How does an antibody grip a surface where oily side chains lie among lysines and glutamates? It has to cover the hydrophobic groups while leaving each nearby charge either water or a partner. That is the problem posed by this site on the large ribosomal subunit protein uL23 of Nanoarchaeum equitans.

Target sequence: MMLLQTEKALRLLEQYNTITILVPREYTKSKIKEFFEKKGYKVKKVNTLITKKGLKKAYVRFKEEGVARKVAEELGGL

Starting antibody Fv: VH: QVQLVQSGAEVKKPGSSVKVSCKASGGSFTFFFIHWVRQAPGQGLEWIGRIDLDEGETNYNQKFKGRATITADKSTSTAYMELSSLRSEDTAVYYCARAFLMMEFNIDYWGQGTLVTVSS VL: QIQLTQSPSSLSASVGDRVTITCSASSSVENNYWYQQKPGKAPKAWIYYTSNLQSGVPSRFSGSGSGTDYTLTISSLQPEDFATYYCQQHEGGLATFGGGTKVEIK

Computed backbone of the complex, before any changes:
């Protein structure tokens, strides 16, 4: 599952309007932002780190309240 | 929950066409590719092609170019694969499967399959 | 378009054995994917991006490789691992599956 639903990821979703996703290493913060903004979701901030298995974990915070939950549902989580 | 539900089995004559549907539920249709993969009896998996469900762009295995047409209808969350000029060797189970747009070939869910039988 | 050679086409091994399946591409690729299929069922995602296990896949499975050569390894074969395993790779927006490896338990 590309959308992470760990306890930390769910806390960020509920408290910080933020989803946690796995993407390929070559995706930049700006490309991740563009992906969601092209679909109409305004992004406040993207933070990333490289996982042990060579993927990129991205924390995507949205500008408008409630958007992270909406996006998580659209990704097939929740 | 994510579901990909395909249309039912079909029996076709050589030279005709078949159109298999794949209805997605449990997530946003436009976040994904739909891939089409077939498997002849006793044989391996063969990739046919894919469609970007957001922008509608397609890619096809060279083997099927000119015979396969992959389409989608956003309003019904349904993807389609049409194969024309059917031959007996096109007898197979046809699968739809999905991948997240940013992980294009990480297929994470498969439909149940549709048996297409081509016989005289 | 990439061609894949998967080896062996079938194997028979005892419970507890270490099993290695290989997947060789005609040209260098960036990533490798594995699927498990049991008779009469749709394939299941098993390993993605070379070494990442899909959720629910036992830790006895591992994937590795780079360039043209990739492997799936089962460290200690179990009876439930009886299945056919397919590798998949892609280049230029086009995917290819390997021919499959049927794993049988002695």

All structures here are computer models, and all outcomes are predicted from them rather than measured. HC and LC mark the binder's heavy and light chains, each numbered sequentially; residues with neither label belong to the target. Each round alters the working design, the best so far.

What happens to the starting design with HC G26T, G27K, S28R and R98S?

Prediction: It ranks about the same and stays the working design. The pose shifts. HC Thr26 reaches Leu78, while HC Arg28 bonds with Tyr41 and Glu74 but lies near the positive Lys70. HC CDR3 loses contacts with Val23 and Phe35, so gains and losses may cancel.

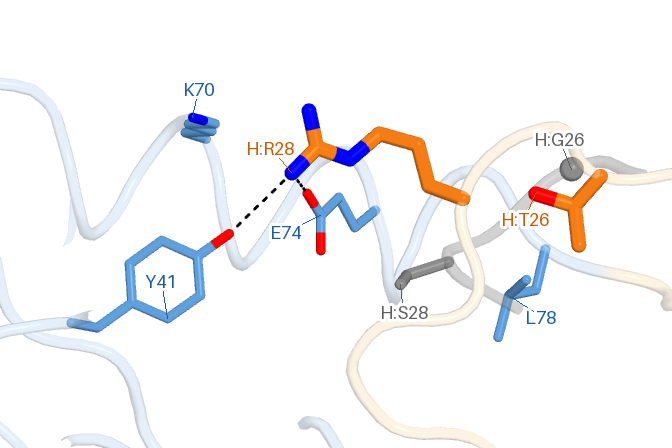
HC S28R and G26T with Tyr41, Lys70, Glu74 and Leu78, showing old side chains in gray, new ones in orange and target residues in blue. These views use one predicted model apiece and draw its polar contacts as dashes; the text counts only contacts that most of the models share.

What about HC S28R with E55W?

Prediction: Computed binding goes up, and both swaps are kept. HC Arg28 retains serine's backbone hydrogen bond to Glu74, and its longer reach adds bonds to Tyr41 and the Lys39 backbone. HC Trp55 gives up glutamate's salt bridge to Lys38 and finds no lasting partner. Neither swap can be credited alone.

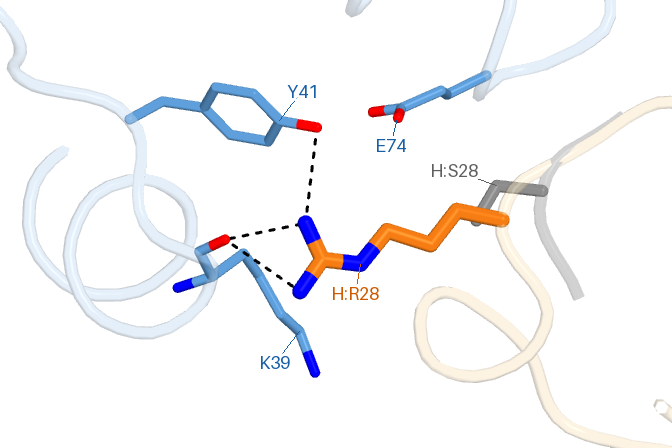
HC S28R with target Lys39, Tyr41 and Glu74.

How do HC L101S and M103V fare with LC Q54L?

Prediction: They rank far worse and are dropped. Previously HC Leu101 lay against Phe35, HC Met103 covered Val23, Pro24 and Leu55, and LC Gln54 bonded to the Met1 backbone. Shorter HC side chains may sacrifice hydrophobic contact, but the modelled placement is too uncertain to tell.

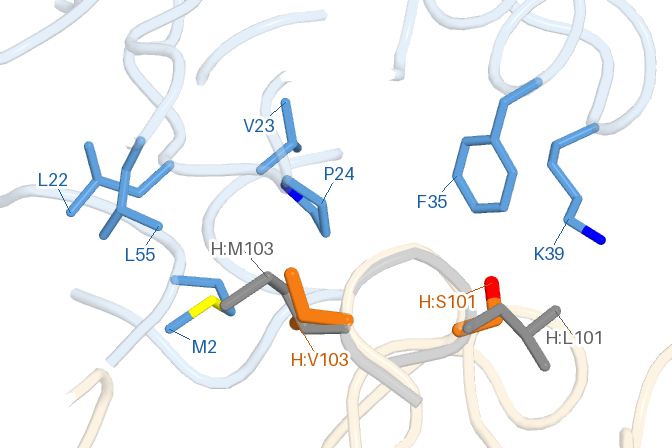
HC M103V and L101S with target Val23, Pro24, Phe35 and Leu55.

What follows from HC T30I, M102L and M103F plus LC G93N?

Prediction: The set is expected to enhance affinity and joins the working design. HC Phe103 adds Leu22 to methionine's contacts, suggesting that a broad ring suits this nonpolar patch. HC Leu102 holds Val23, Tyr27 and Phe35 but loses Phe36. HC Ile30 trades a backbone hydrogen bond to Lys39 for packing, and LC Asn93 stays off the target.

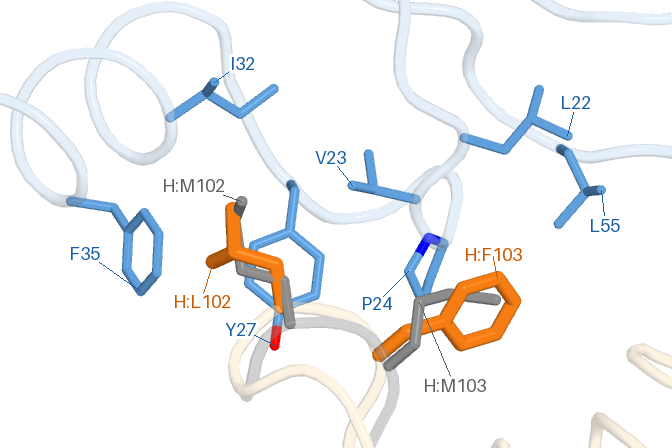
HC M102L and M103F with target Leu22, Val23, Pro24, Tyr27, Phe35 and Leu55.

Do HC G27F and LC N52L make a difference?

Prediction: Computed binding is essentially unchanged, so neither is kept. LC Leu52 adds Leu55 to asparagine's contact with Lys53, but the HC Phe27 ring only grazes the target. Hydrogen bonds to Lys39 and Lys53 disappear elsewhere, perhaps offsetting the gain.

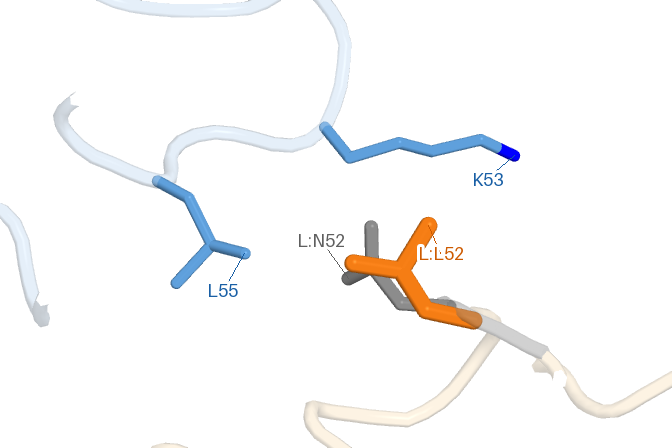
LC N52L with target Lys53 and Leu55.

Where does a round of HC W55D, HC L101G and LC E91Y lead?

Prediction: It is strongly favored by the calculation and becomes the working design. HC Gly101 gives up leucine's packing against Phe35, yet neighboring HC Leu102 gains Ile32 and Phe36, and HC Asp54 settles against Lys39. Glycine may let the loop seat more closely. HC Asp55 and LC Tyr91 make no persistent target contact, though either could contribute indirectly.

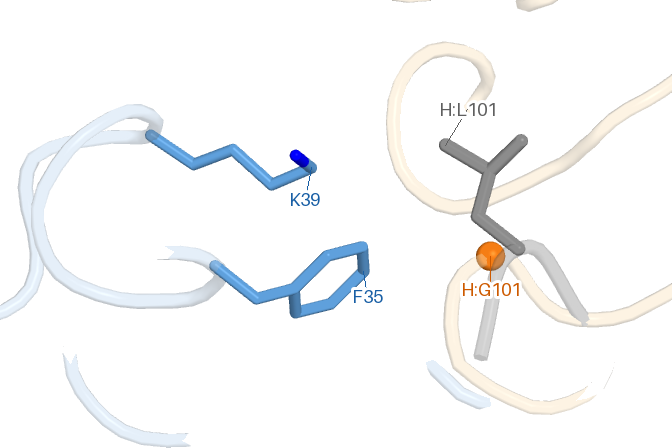
HC L101G with target Phe35 and Lys39.

What if HC R28S and E57K accompany LC E30D?

Prediction: The ranking holds about level, and the working design stands. HC Ser28 loses arginine's bonds to Lys39 and Tyr41, while HC Lys57 has no target partner. New salt bridges, LC Asp30 to Arg25 and HC Asp54 to Lys38, may compensate, or the arginine may matter less than its contacts suggest.

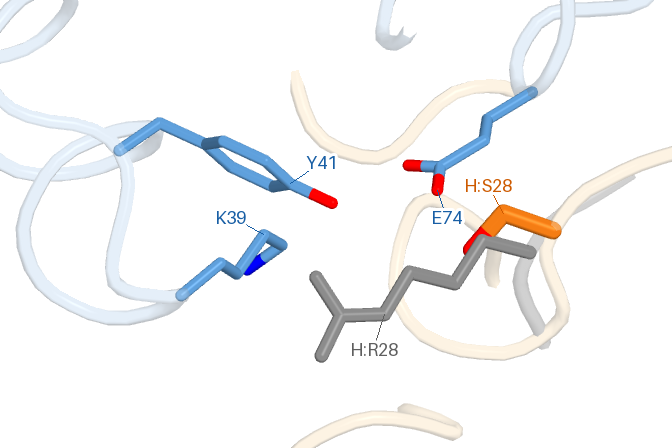
HC R28S with target Lys39, Tyr41 and Glu74.

How does the complex respond to HC R28S, I30T, L102M and F103M?

Prediction: Computed binding goes down sharply, and these returns to starting residues are discarded. HC Met102 touches the same residues as leucine, but HC Met103 loses Met2. HC Ser28 forfeits the bonds to Lys39 and Tyr41, and HC Thr30 exchanges packing for a backbone bond to Lys39. Since HC R28S was tolerated in the previous round, the other swaps seem likelier causes.

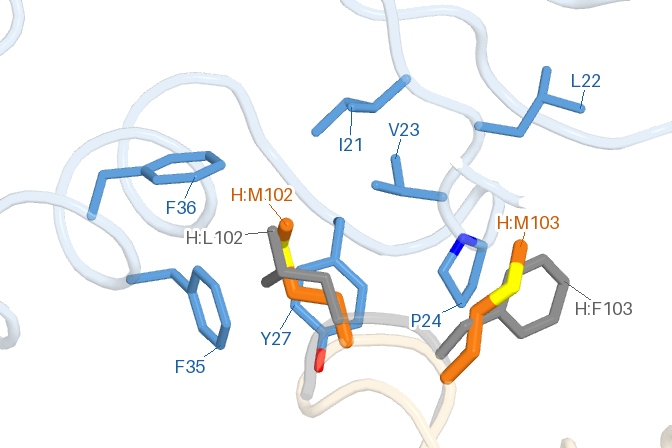
HC L102M and F103M with target Leu22, Val23, Pro24, Tyr27, Phe35 and Phe36.

What comes of HC D54E and F103I with LC N52W?

Prediction: The calculation strongly disfavors them, and none is retained. HC Ile103 keeps Met2 and Pro24 but loses Leu22, Val23 and Leu55, suggesting that hydrophobicity cannot replace the ring's reach. HC Glu54 preserves the Lys39 salt bridge and LC Trp52 adds Leu22, although their extra bulk could also carry a cost.

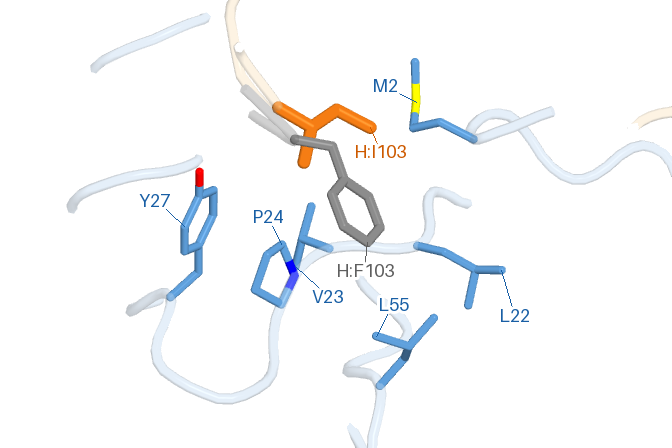
HC F103I with target Met2, Leu22, Val23, Pro24 and Leu55.

And HC I107F with LC E30D?

Prediction: Little change in affinity is expected, and the pair is left out. Neither isoleucine nor phenylalanine at HC 107 engages the target, while LC Asp30 approaches the similarly negative Glu26. New contacts with Met1 elsewhere bring no evident net benefit.

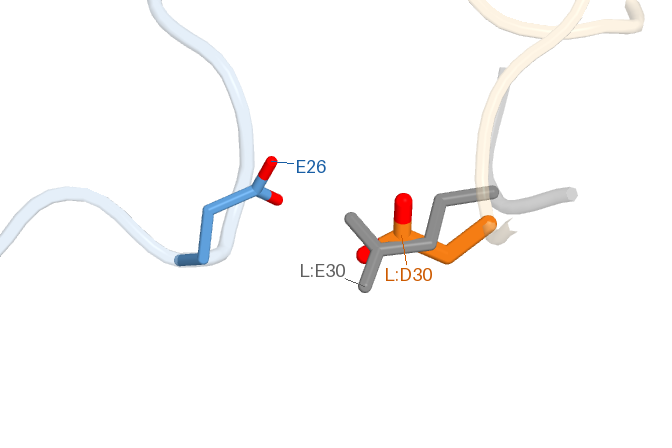
LC E30D with target Glu26.

What does LC E30D do alongside LC L94V?

Prediction: This round also ranks about even, leaving the working design as it is. Neither position holds on to the target before or after, which may explain why shortening them matters little.

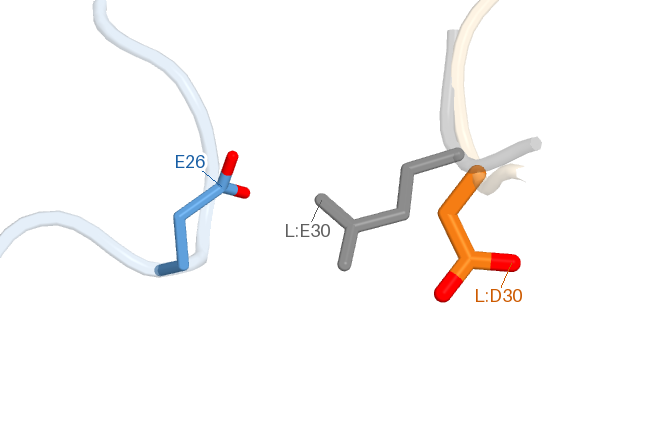
LC E30D shown with Glu26 of the target.

How does the calculation treat HC R28S, G101L, F103M and F105W?

Prediction: They are predicted to destabilize the complex greatly and are set aside. HC Leu101 regains Phe35 while HC Leu102 loses Ile32 and Phe36, consistent with glycine helping its neighbor fit. However, HC Met103 also loses Leu22 and Leu55, and HC Ser28 lacks arginine's hydrogen bonds, so the cost may be shared. HC Trp105 remains outside the interface.

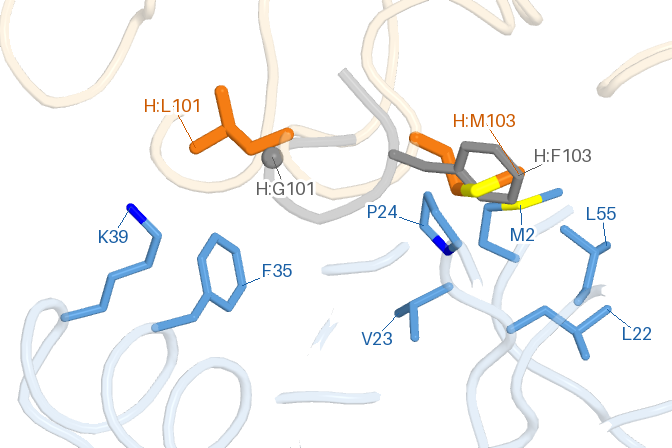
HC F103M and G101L with target Leu22, Val23, Pro24, Phe35 and Leu55.

What is the effect of HC R28K and L102F?

Prediction: The pair ranks far worse and is not adopted. HC Phe102 adds Ile21 to leucine's contacts, and HC Lys28 trades the Lys39 backbone bond for a salt bridge with Glu74. Meanwhile HC Phe31 loses Tyr41 and HC Phe100 loses Phe35. The larger ring may win its own contact by displacing other side chains.

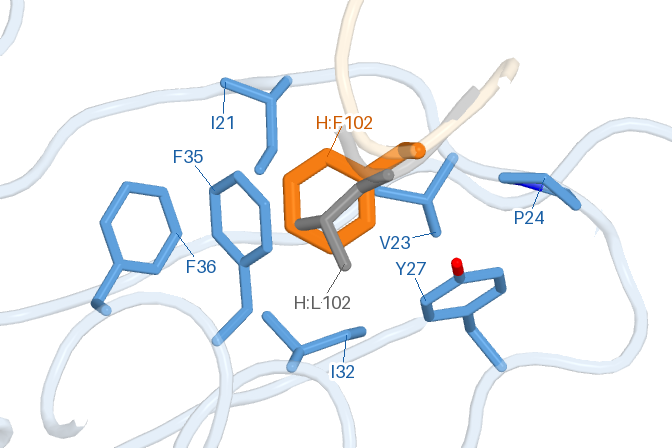
HC L102F with target Ile21, Val23, Tyr27, Ile32, Phe35 and Phe36.

Suppose the swaps are HC R28D, F32M and N106S?

Prediction: A large drop in affinity is expected, and they are rejected. HC Phe32 and Asn106 only brushed the target, whereas HC Arg28 bonded with Lys39, Tyr41 and Glu74. Aspartate might repel Glu74, but the model gives no reliable arrangement in which to check this.

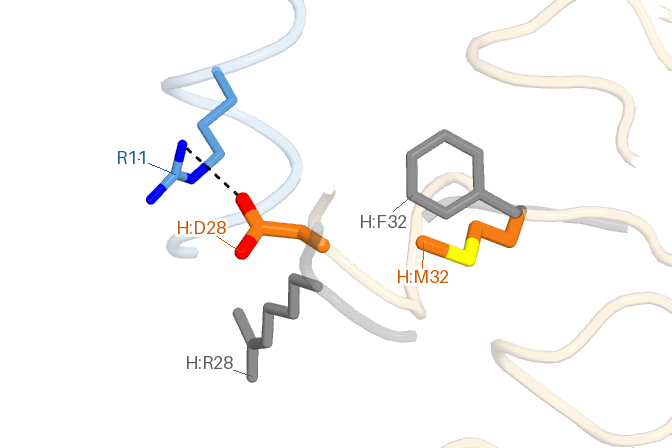
HC R28D and F32M with target Arg11, the old binder overlaid on the new pose.

How does HC F103K perform with LC Y48W?

Prediction: Computed binding goes down, so the working design stays. HC Lys103 bonds to the Leu22 backbone, but of the ring's packing partners it keeps only Pro24. LC Trp48 leaves tyrosine's partner Met2 for Leu22, Pro24 and Leu55. That apparently fails to repay losing the ring and bringing a charge to a nonpolar patch.

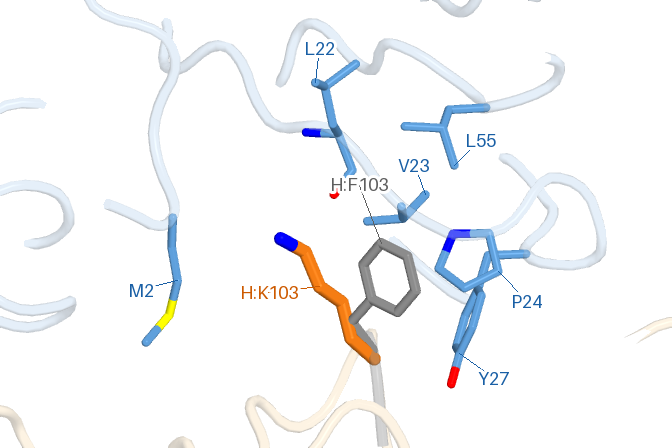
HC F103K with target Met2, Leu22, Val23, Pro24 and Leu55.

What results from HC F31L, G101L and F103M with LC E30S?

Prediction: The combination is disfavored by the calculation and is not kept. The smaller HC Leu31 loses Tyr41, Val71 and Leu75, and HC Met103 loses Leu22. HC Leu101 again meets Phe35 as HC Leu102 releases Ile32. LC Ser30 lies clear of the target, so thinner HC packing is the likely cause.

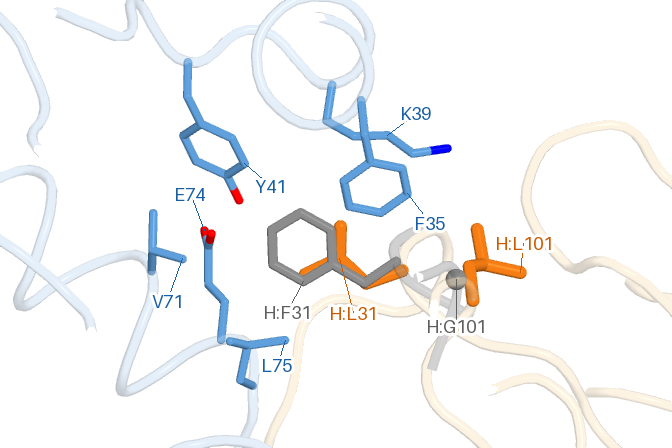
HC F31L and G101L with target Phe35, Lys39, Tyr41, Val71, Glu74 and Leu75.

The best design overall comes from the sixth round and ranks far better than the start. It carries HC S28R, T30I, E55D, L101G, M102L and M103F with LC E91Y and G93N, and its interface is modelled with confidence.

Final sequence: VH: QVQLVQSGAEVKKPGSSVKVSCKASGGRFIFFFIHWVRQAPGQGLEWIGRIDLDDGETNYNQKFKGRATITADKSTSTAYMELSSLRSEDTAVYYCARAFGLFEFNIDYWGQGTLVTVSS VL: QIQLTQSPSSLSASVGDRVTITCSASSSVENNYWYQQKPGKAPKAWIYYTSNLQSGVPSRFSGSGSGTDYTLTISSLQPEDFATYYCQQHYGNLATFGGGTKVEIK

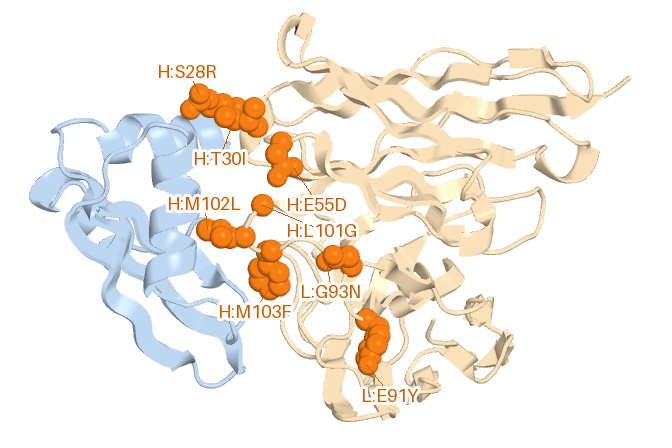
The whole final complex, with the target pale blue, the binder pale orange and side chains that differ from the start as orange spheres.

What, then, does this target want from a binder?

The predictions favor a closely fitted hydrophobic center, though each position's role is inferred from grouped swaps. The preferred pattern has phenylalanine at HC 103 across Met2, Leu22, Val23, Pro24 and Leu55, leucine at HC 102 reaching Ile32, Phe35 and Phe36, and glycine beside it at HC 101. Aromatic rings at HC 31 and 100 cover Phe35 and Leu75.

Polar partners surround this center. HC Asp54 pairs with Lys39, HC Glu104 bonds to Tyr27, and HC Arg28 bonds to Lys39, Tyr41 and Glu74, although serine can stand in there in one setting. LC Tyr49, Ser51 and Asn52 hold the edge around Pro24, Lys53 and Leu55.

The calculations disfavor combinations that replace the ring at HC 103 or 31, enlarge HC 101, put a ring at HC 102 or place an acid at HC 28. An added contact is worth judging by whether the neighboring residues keep theirs.